Binding a pyridoxamine 5'-phosphate oxidase family protein with a nanobody

A lone phenylalanine stood out among the small and charged side chains on a set of strands in our target, a pyridoxamine 5'-phosphate oxidase family protein from Tomitella. Every structure and binding effect described here was computed rather than measured, and could be mistaken.

Target sequence: MTPEGTAADTTPTTLERALPRYGSAYLLTVSDAARPHVVEVSASLAAGLLEVGGHGRRSASNARARPEVTVLCPAVVPGGHALIVDGRASVAEDRLFLTVTRAILHRSGEPEASDVTAPGDAGRCVADCVELAFAHE

Starting nanobody: QVQLQESGGGLVQAGGSLRLSCAASGSIDSDYLVGWYRQAPGKQRELVAVIYGKGTVYADSVKGRFTISRDNAKNTVYLQMDSLRPEDTAVYYCNAQNVWDNGADYWGQGTQVTVSS

Residues were numbered sequentially along each chain, without an antibody scheme, and all mutations were in the binder. Initially, the binder's Leu33, Val50 and Val57 packed on that phenylalanine, the target's Phe97. CDR2 lay by target Leu49, CDR3 reached target Arg88, and framework Arg45 formed a salt bridge with target Glu93.

1. The Tyr52Phe/Trp100Tyr mutant was expected to bind less avidly than the starting design. In CDR2, Tyr52 had packed on target Leu49 and Thr99. In CDR3, Trp100 had packed on target Arg88 and Thr101, with a backbone hydrogen bond to Arg88. The mutant had no reliable pose to show whether the missing hydroxyl or the smaller ring mattered.

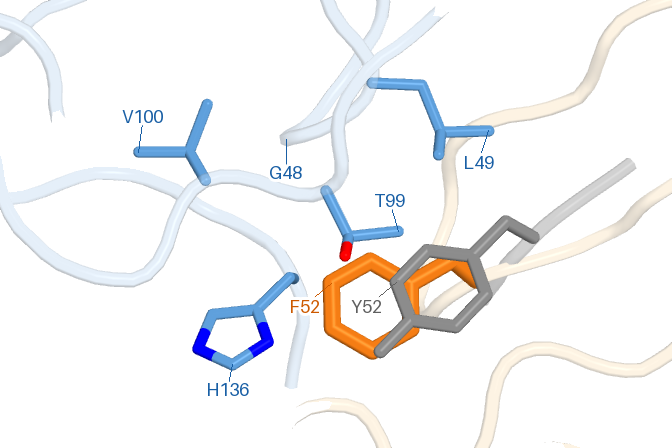
Tyr52Phe near target Leu49, Thr99 and His136, with the old side chain gray, the new one orange and target residues blue. Dashes in these pictures mark polar contacts in a single prediction; the text goes by what most predictions agree on, which may be fewer bonds.

2. Judged against the starting design, Ser30Asn conferred diminished predicted binding. This CDR1 serine had only grazed target Glu137, yet the mutant could not be placed with confidence. So faint a contact did not explain the loss.

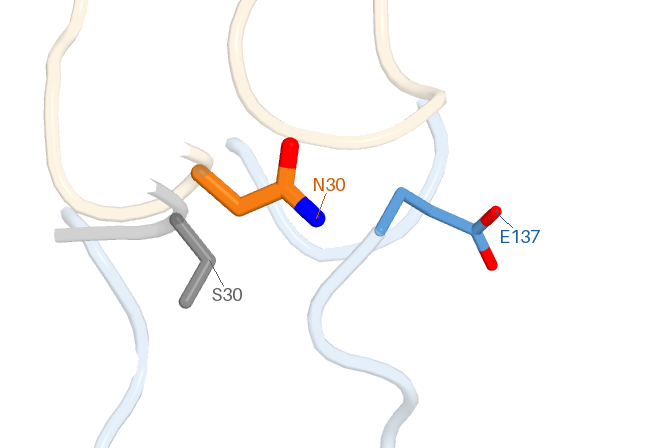
Ser30Asn beside target Glu137.

3. Gly53Ser/Gly55Asp/Trp100Leu rendered the binder far less potent in the model, and its pose uncertain. In CDR2, Gly53 had brushed target His136 and Glu137, and Gly55 target Ala46, Ala47, Leu49 and His136. A carboxylate may have suited that largely nonpolar spot poorly, although losing Trp100's broad ring was another possible cause.

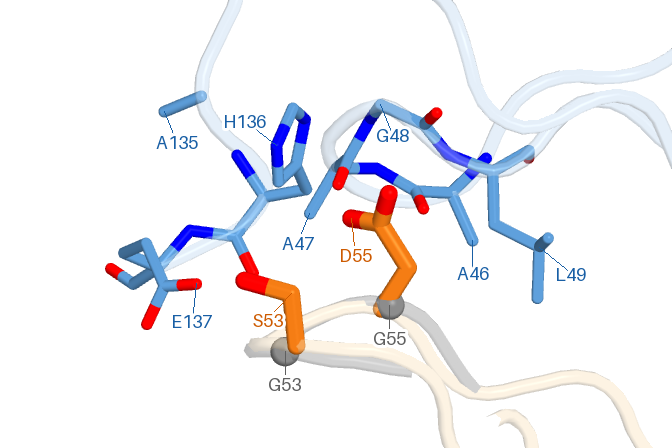
Gly53Ser and Gly55Asp on the earlier pose, near target Ala46, Leu49, His136 and Glu137.

4. The Gly53Asn/Gly55Ala mutant was expected to bind more avidly than the starting design and became the best design so far. Asn53 made no steady contact, whereas Ala55 packed on target Ala46 and Leu49, which glycine had merely skimmed. The methyl group plausibly filled a small hydrophobic gap, though neither mutation was tested alone.

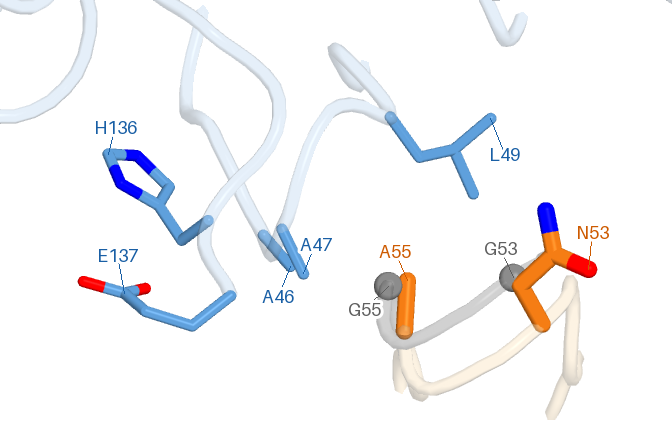
Gly53Asn and Gly55Ala with target Ala46, Leu49, His136 and Glu137.

5. Against this new design, Lys54Arg/Val99His/Trp100Glu conferred greatly diminished predicted binding, with no dependable pose. Lys54 in CDR2 had scarcely reached target Glu137. The binder's Val99 and Trp100, however, had both made backbone hydrogen bonds to target Arg88 and packed on target Thr99. Polar replacements probably disrupted that fit, despite glutamate's potential attraction to arginine.

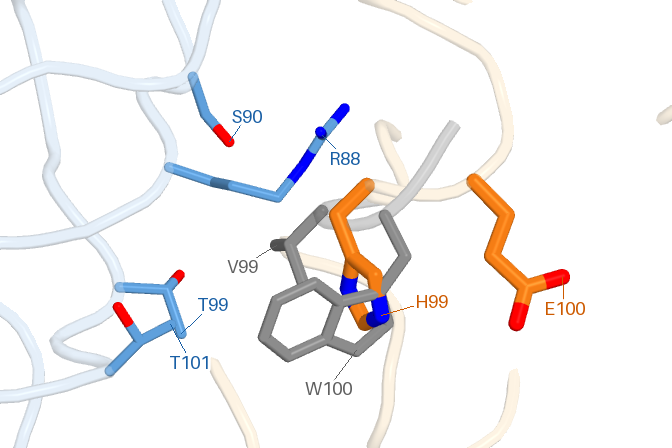
Val99His and Trp100Glu on the earlier pose, with target Arg88, Ser90, Thr99 and Thr101.

6. Val50Trp/Val99Ile left the binder far less potent in the prediction than the best design so far. Val50 in CDR2 had rested on target Phe97, and the binder's Val99 on target Thr99. Both replacements were hydrophobic but larger, so crowding may explain why no convincing pose emerged.

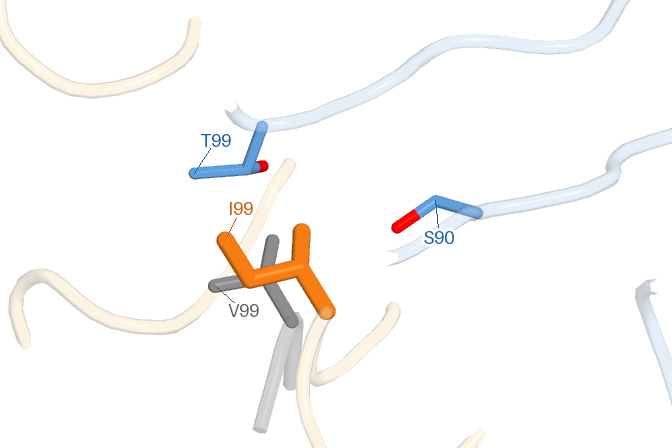
Val99Ile on the earlier pose, beside target Ser90 and Thr99.

7. The Val57Ile/Val99Tyr/Asn102Thr mutant was expected to bind much less avidly than the best design so far, and its placement was unresolved. Val57 in CDR2 had packed on target Phe97, while Asn102 in CDR3 had hydrogen-bonded to the target's Arg64 backbone and packed on its Pro67. Tyrosine at 99 was the greatest change in bulk, making it a suspect, though an unproven one.

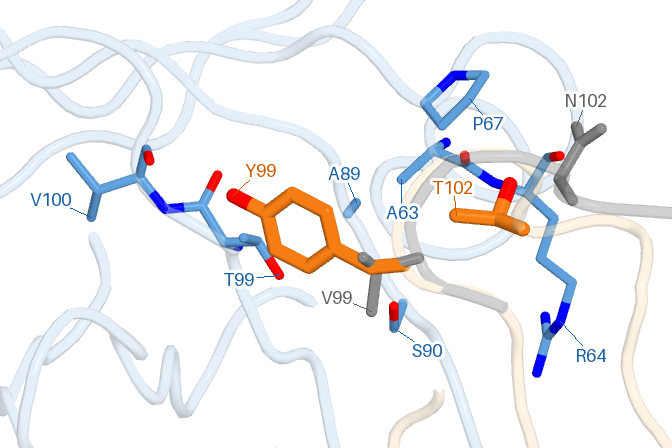
Val99Tyr and Asn102Thr on the earlier pose, near target Arg64, Pro67, Ser90 and Thr99.

8. Judged against the best design so far, Gln97Val conferred a large loss of predicted binding. This CDR3 glutamine had hydrogen-bonded to the backbone of target Val91. A valine side chain could not make that bond, which may be why the mutant lacked a trustworthy pose.

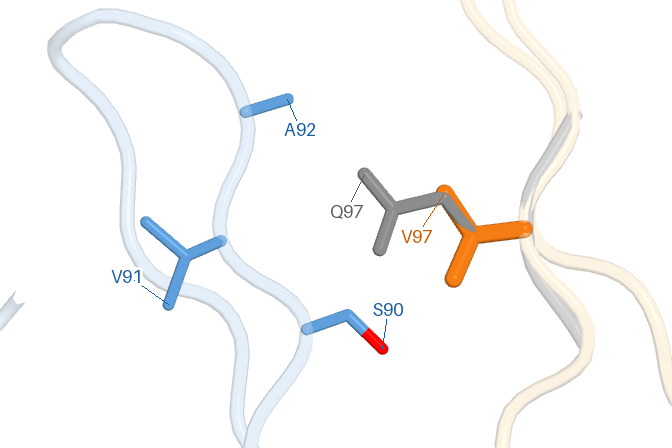
Gln97Val on the earlier pose, beside target Ser90, Val91 and Ala92.

9. Leu33Lys/Gln97Asp rendered the modelled binder far less potent, again without a secure pose. Leu33 in CDR1 had packed on target Leu49 and Phe97, an unwelcoming setting for a charge. Aspartate, being shorter than glutamine and lacking its hydrogen bond donor, may also have failed to engage target Val91.

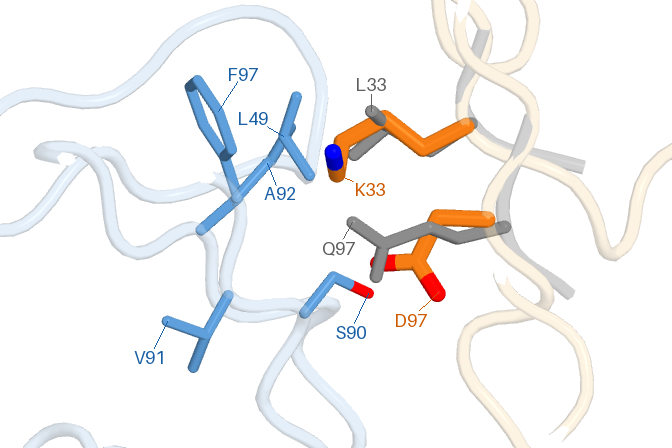
Leu33Lys and Gln97Asp on the earlier pose, with target Leu49, Val91 and Phe97.

10. The Tyr52Ile/Ala55Gly/Trp100Tyr mutant was expected to bind less avidly than the best design so far. Ile52 kept tyrosine's contacts and added target His136, but Gly55 gave up alanine's packing, and Tyr100 retained only target Thr101. The pose shifted, pulling the binder's Leu33 off target Leu49 and Phe97 and its Tyr37 off target Ala92, and bringing its Glu46 near the like-charged target Glu93. New contacts from binder Leu47 to target Ala92 and binder Tyr58 to target Arg95 apparently did not compensate.

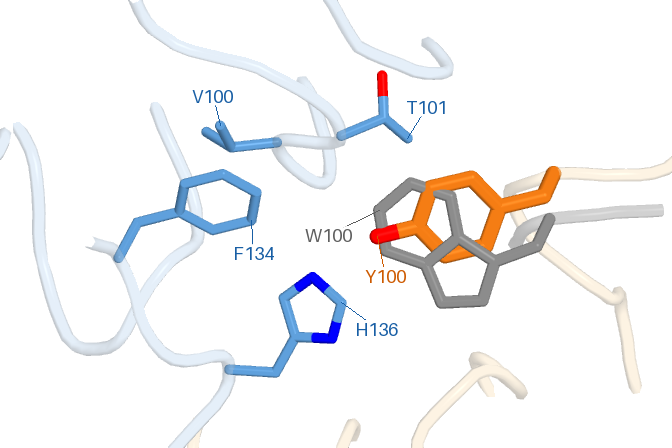
Trp100Tyr near target Thr101, Phe134 and His136, with the old binder laid onto the new pose.

11. Against the best design so far, Val50Leu conferred sharply diminished predicted binding and no credible pose. Leucine added just one carbon and moved the branch point, suggesting that valine's fit against target Phe97 left little room.

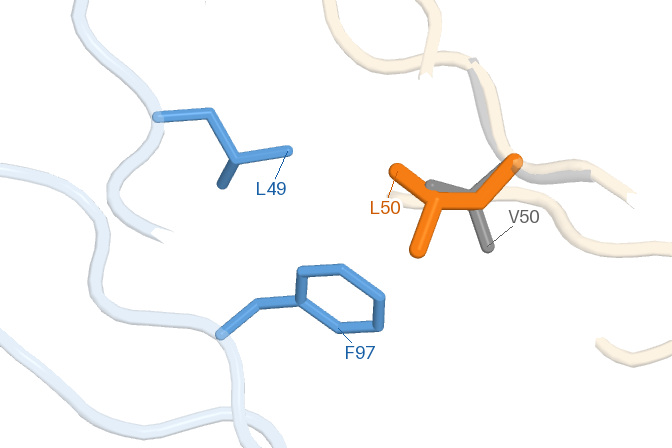
Val50Leu on the earlier pose, beside target Leu49 and Phe97.

12. Thr56Ile rendered the binder more potent in the prediction, and this became the best design so far. Both residues made only glancing contact with target Ala46, so the contacts did not explain the gain. An effect on the shape of CDR2 was conceivable.

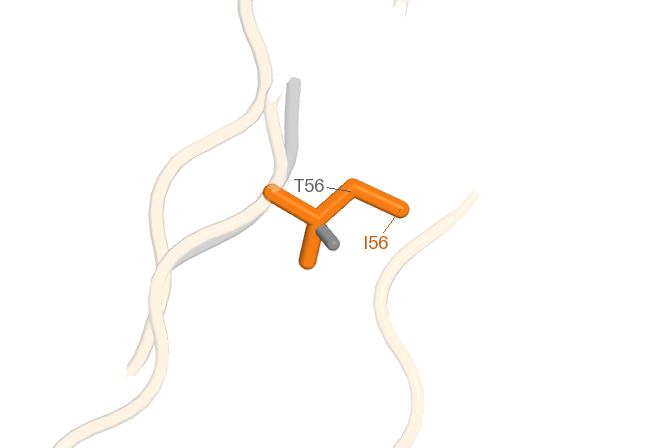
Thr56Ile, with no target residue close enough to draw.

13. The Ala55Ser/Val99Phe/Asp101Glu mutant was expected to bind far less avidly than that design and could not be reliably positioned. Ala55 had packed on target Ala46 and Leu49, while Asp101 in CDR3 had hardly touched target Arg88. Phenylalanine may have been too bulky for valine's place against target Thr99, though its effect was not isolated.

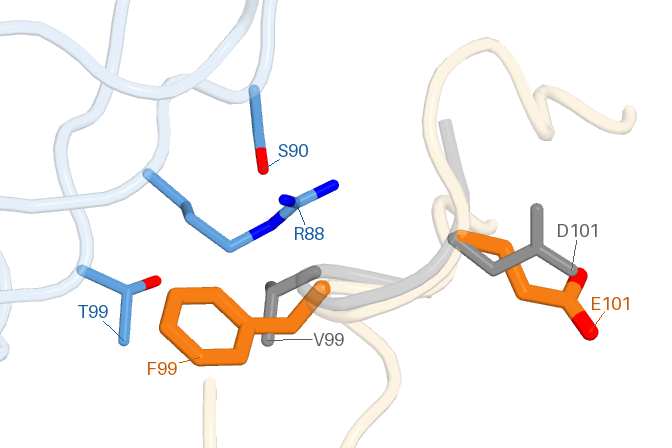
Val99Phe and Asp101Glu on the earlier pose, near target Arg88, Ser90 and Thr99.

14. Judged against the best design so far, Tyr52Phe/Ala55Ser conferred diminished predicted binding. Phe52 still packed on target Leu49 and Thr99. Ser55 kept alanine's packing and even added a hydrogen bond to the target's Ala46 backbone. The contacts offered no explanation, although burying a hydroxyl can cost more than its bond repays.

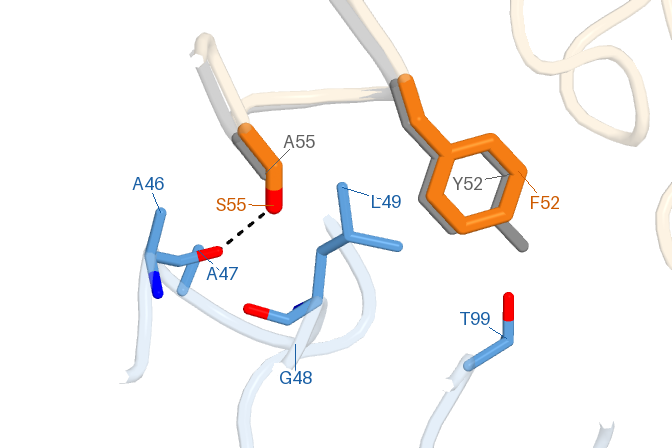
Tyr52Phe and Ala55Ser with target Ala46, Ala47, Leu49 and Thr99.

15. Asp31Asn left the binder about equally potent in the model and was not carried forward. Neither residue at this CDR1 position made a lasting target contact, so the charge seemed to matter little.

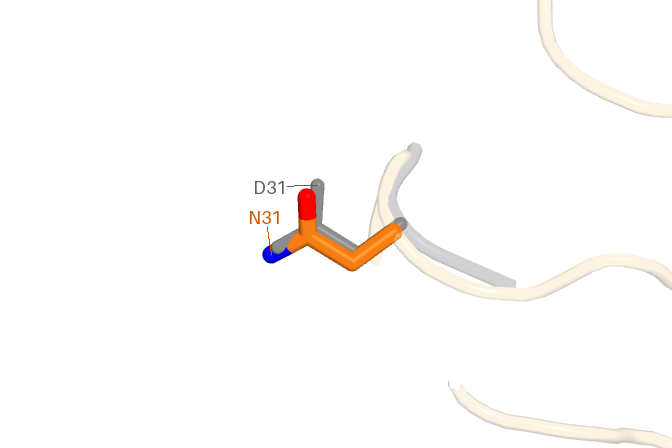
Asp31Asn, with no target residue near enough to show.

16. The Val99Ala mutant was expected to bind much less avidly than the best design so far. Alanine kept the backbone hydrogen bond to target Arg88 and still packed on target Thr99, so no lost contact accounted for the drop. Given the larger replacements tried earlier, valine's particular size and branching may have suited this spot.

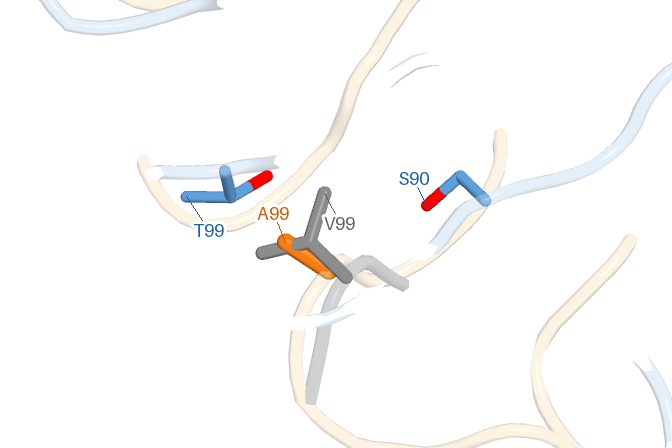
Val99Ala beside target Ser90 and Thr99.

17. Against the best design so far, Val50Ala/Lys54Pro/Gln97Phe conferred greatly diminished predicted binding, with no clear pose. Val50 had packed on target Phe97 and Lys54 on target Glu137, while Gln97 had bonded to target Val91. Reduced packing, a proline-constrained loop or the missing hydrogen bond could each have contributed.

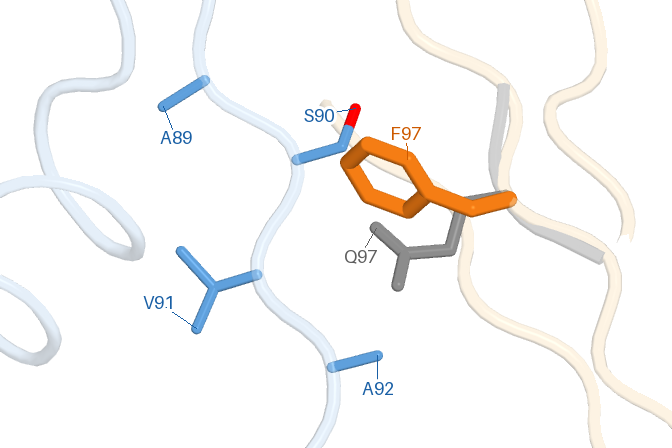
Gln97Phe on the earlier pose, near target Ser90, Val91 and Ala92.

18. Ser30Asn/Tyr52Leu/Asn102Thr rendered the binder more potent in the prediction than the best design so far, and was kept. Position 30 made no steady contact before or after. Leu52 held target Leu49 but gave up target Thr99, and Thr102 lost the bond to target Arg64, only brushing target Pro67 and Arg88. The binder's Leu33 left target Leu49, while its Val99 gained packing on target Arg88. CDR3 may have seated better, but no single mutation could be credited, and Ser30Asn alone had been unfavorable in step 2.

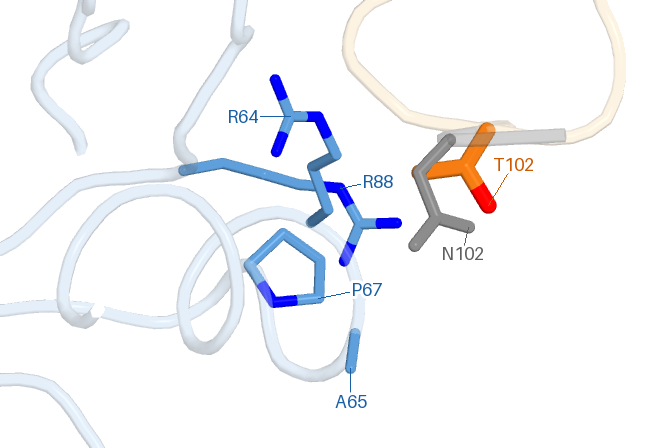
Asn102Thr with target Arg64, Pro67 and Arg88.

The best design overall carried Ser30Asn/Tyr52Leu/Gly53Asn/Gly55Ala/Thr56Ile/Asn102Thr. It was predicted to bind far better than the start, with a confidently modelled interface in which Asn53 now hydrogen-bonded to the backbone of target His136.

Final nanobody: QVQLQESGGGLVQAGGSLRLSCAASGSIDNDYLVGWYRQAPGKQRELVAVILNKAIVYADSVKGRFTISRDNAKNTVYLQMDSLRPEDTAVYYCNAQNVWDTGADYWGQGTQVTVSS

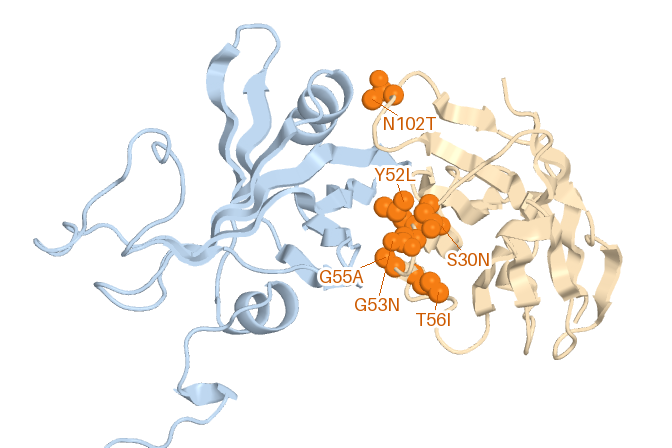
The final complex, with the target pale blue, the binder pale orange and side chains differing from the start as orange spheres.

The predictions favored closely fitted aliphatic side chains around the target's Phe97, supplied by binder Leu33, Leu47, Val50 and Val57. They favored leucine at binder position 52 against target Leu49, and alanine at 55 against target Ala46, Ala47 and Leu49. In CDR3, Val99 and Trp100 provided packing and backbone hydrogen bonds at target Arg88, while framework Tyr37 and Arg45 met target Glu93 through packing and a salt bridge. Binder Gln97 also seemed worth keeping, although its bond to target Val91 was not evident in the final model. The predictions argued against resizing the binder's Val50 or Val99, replacing its Trp100, or putting charge at 33 or 55, with the caveat that the evidence at 33, 55 and 100 came only from combined mutations.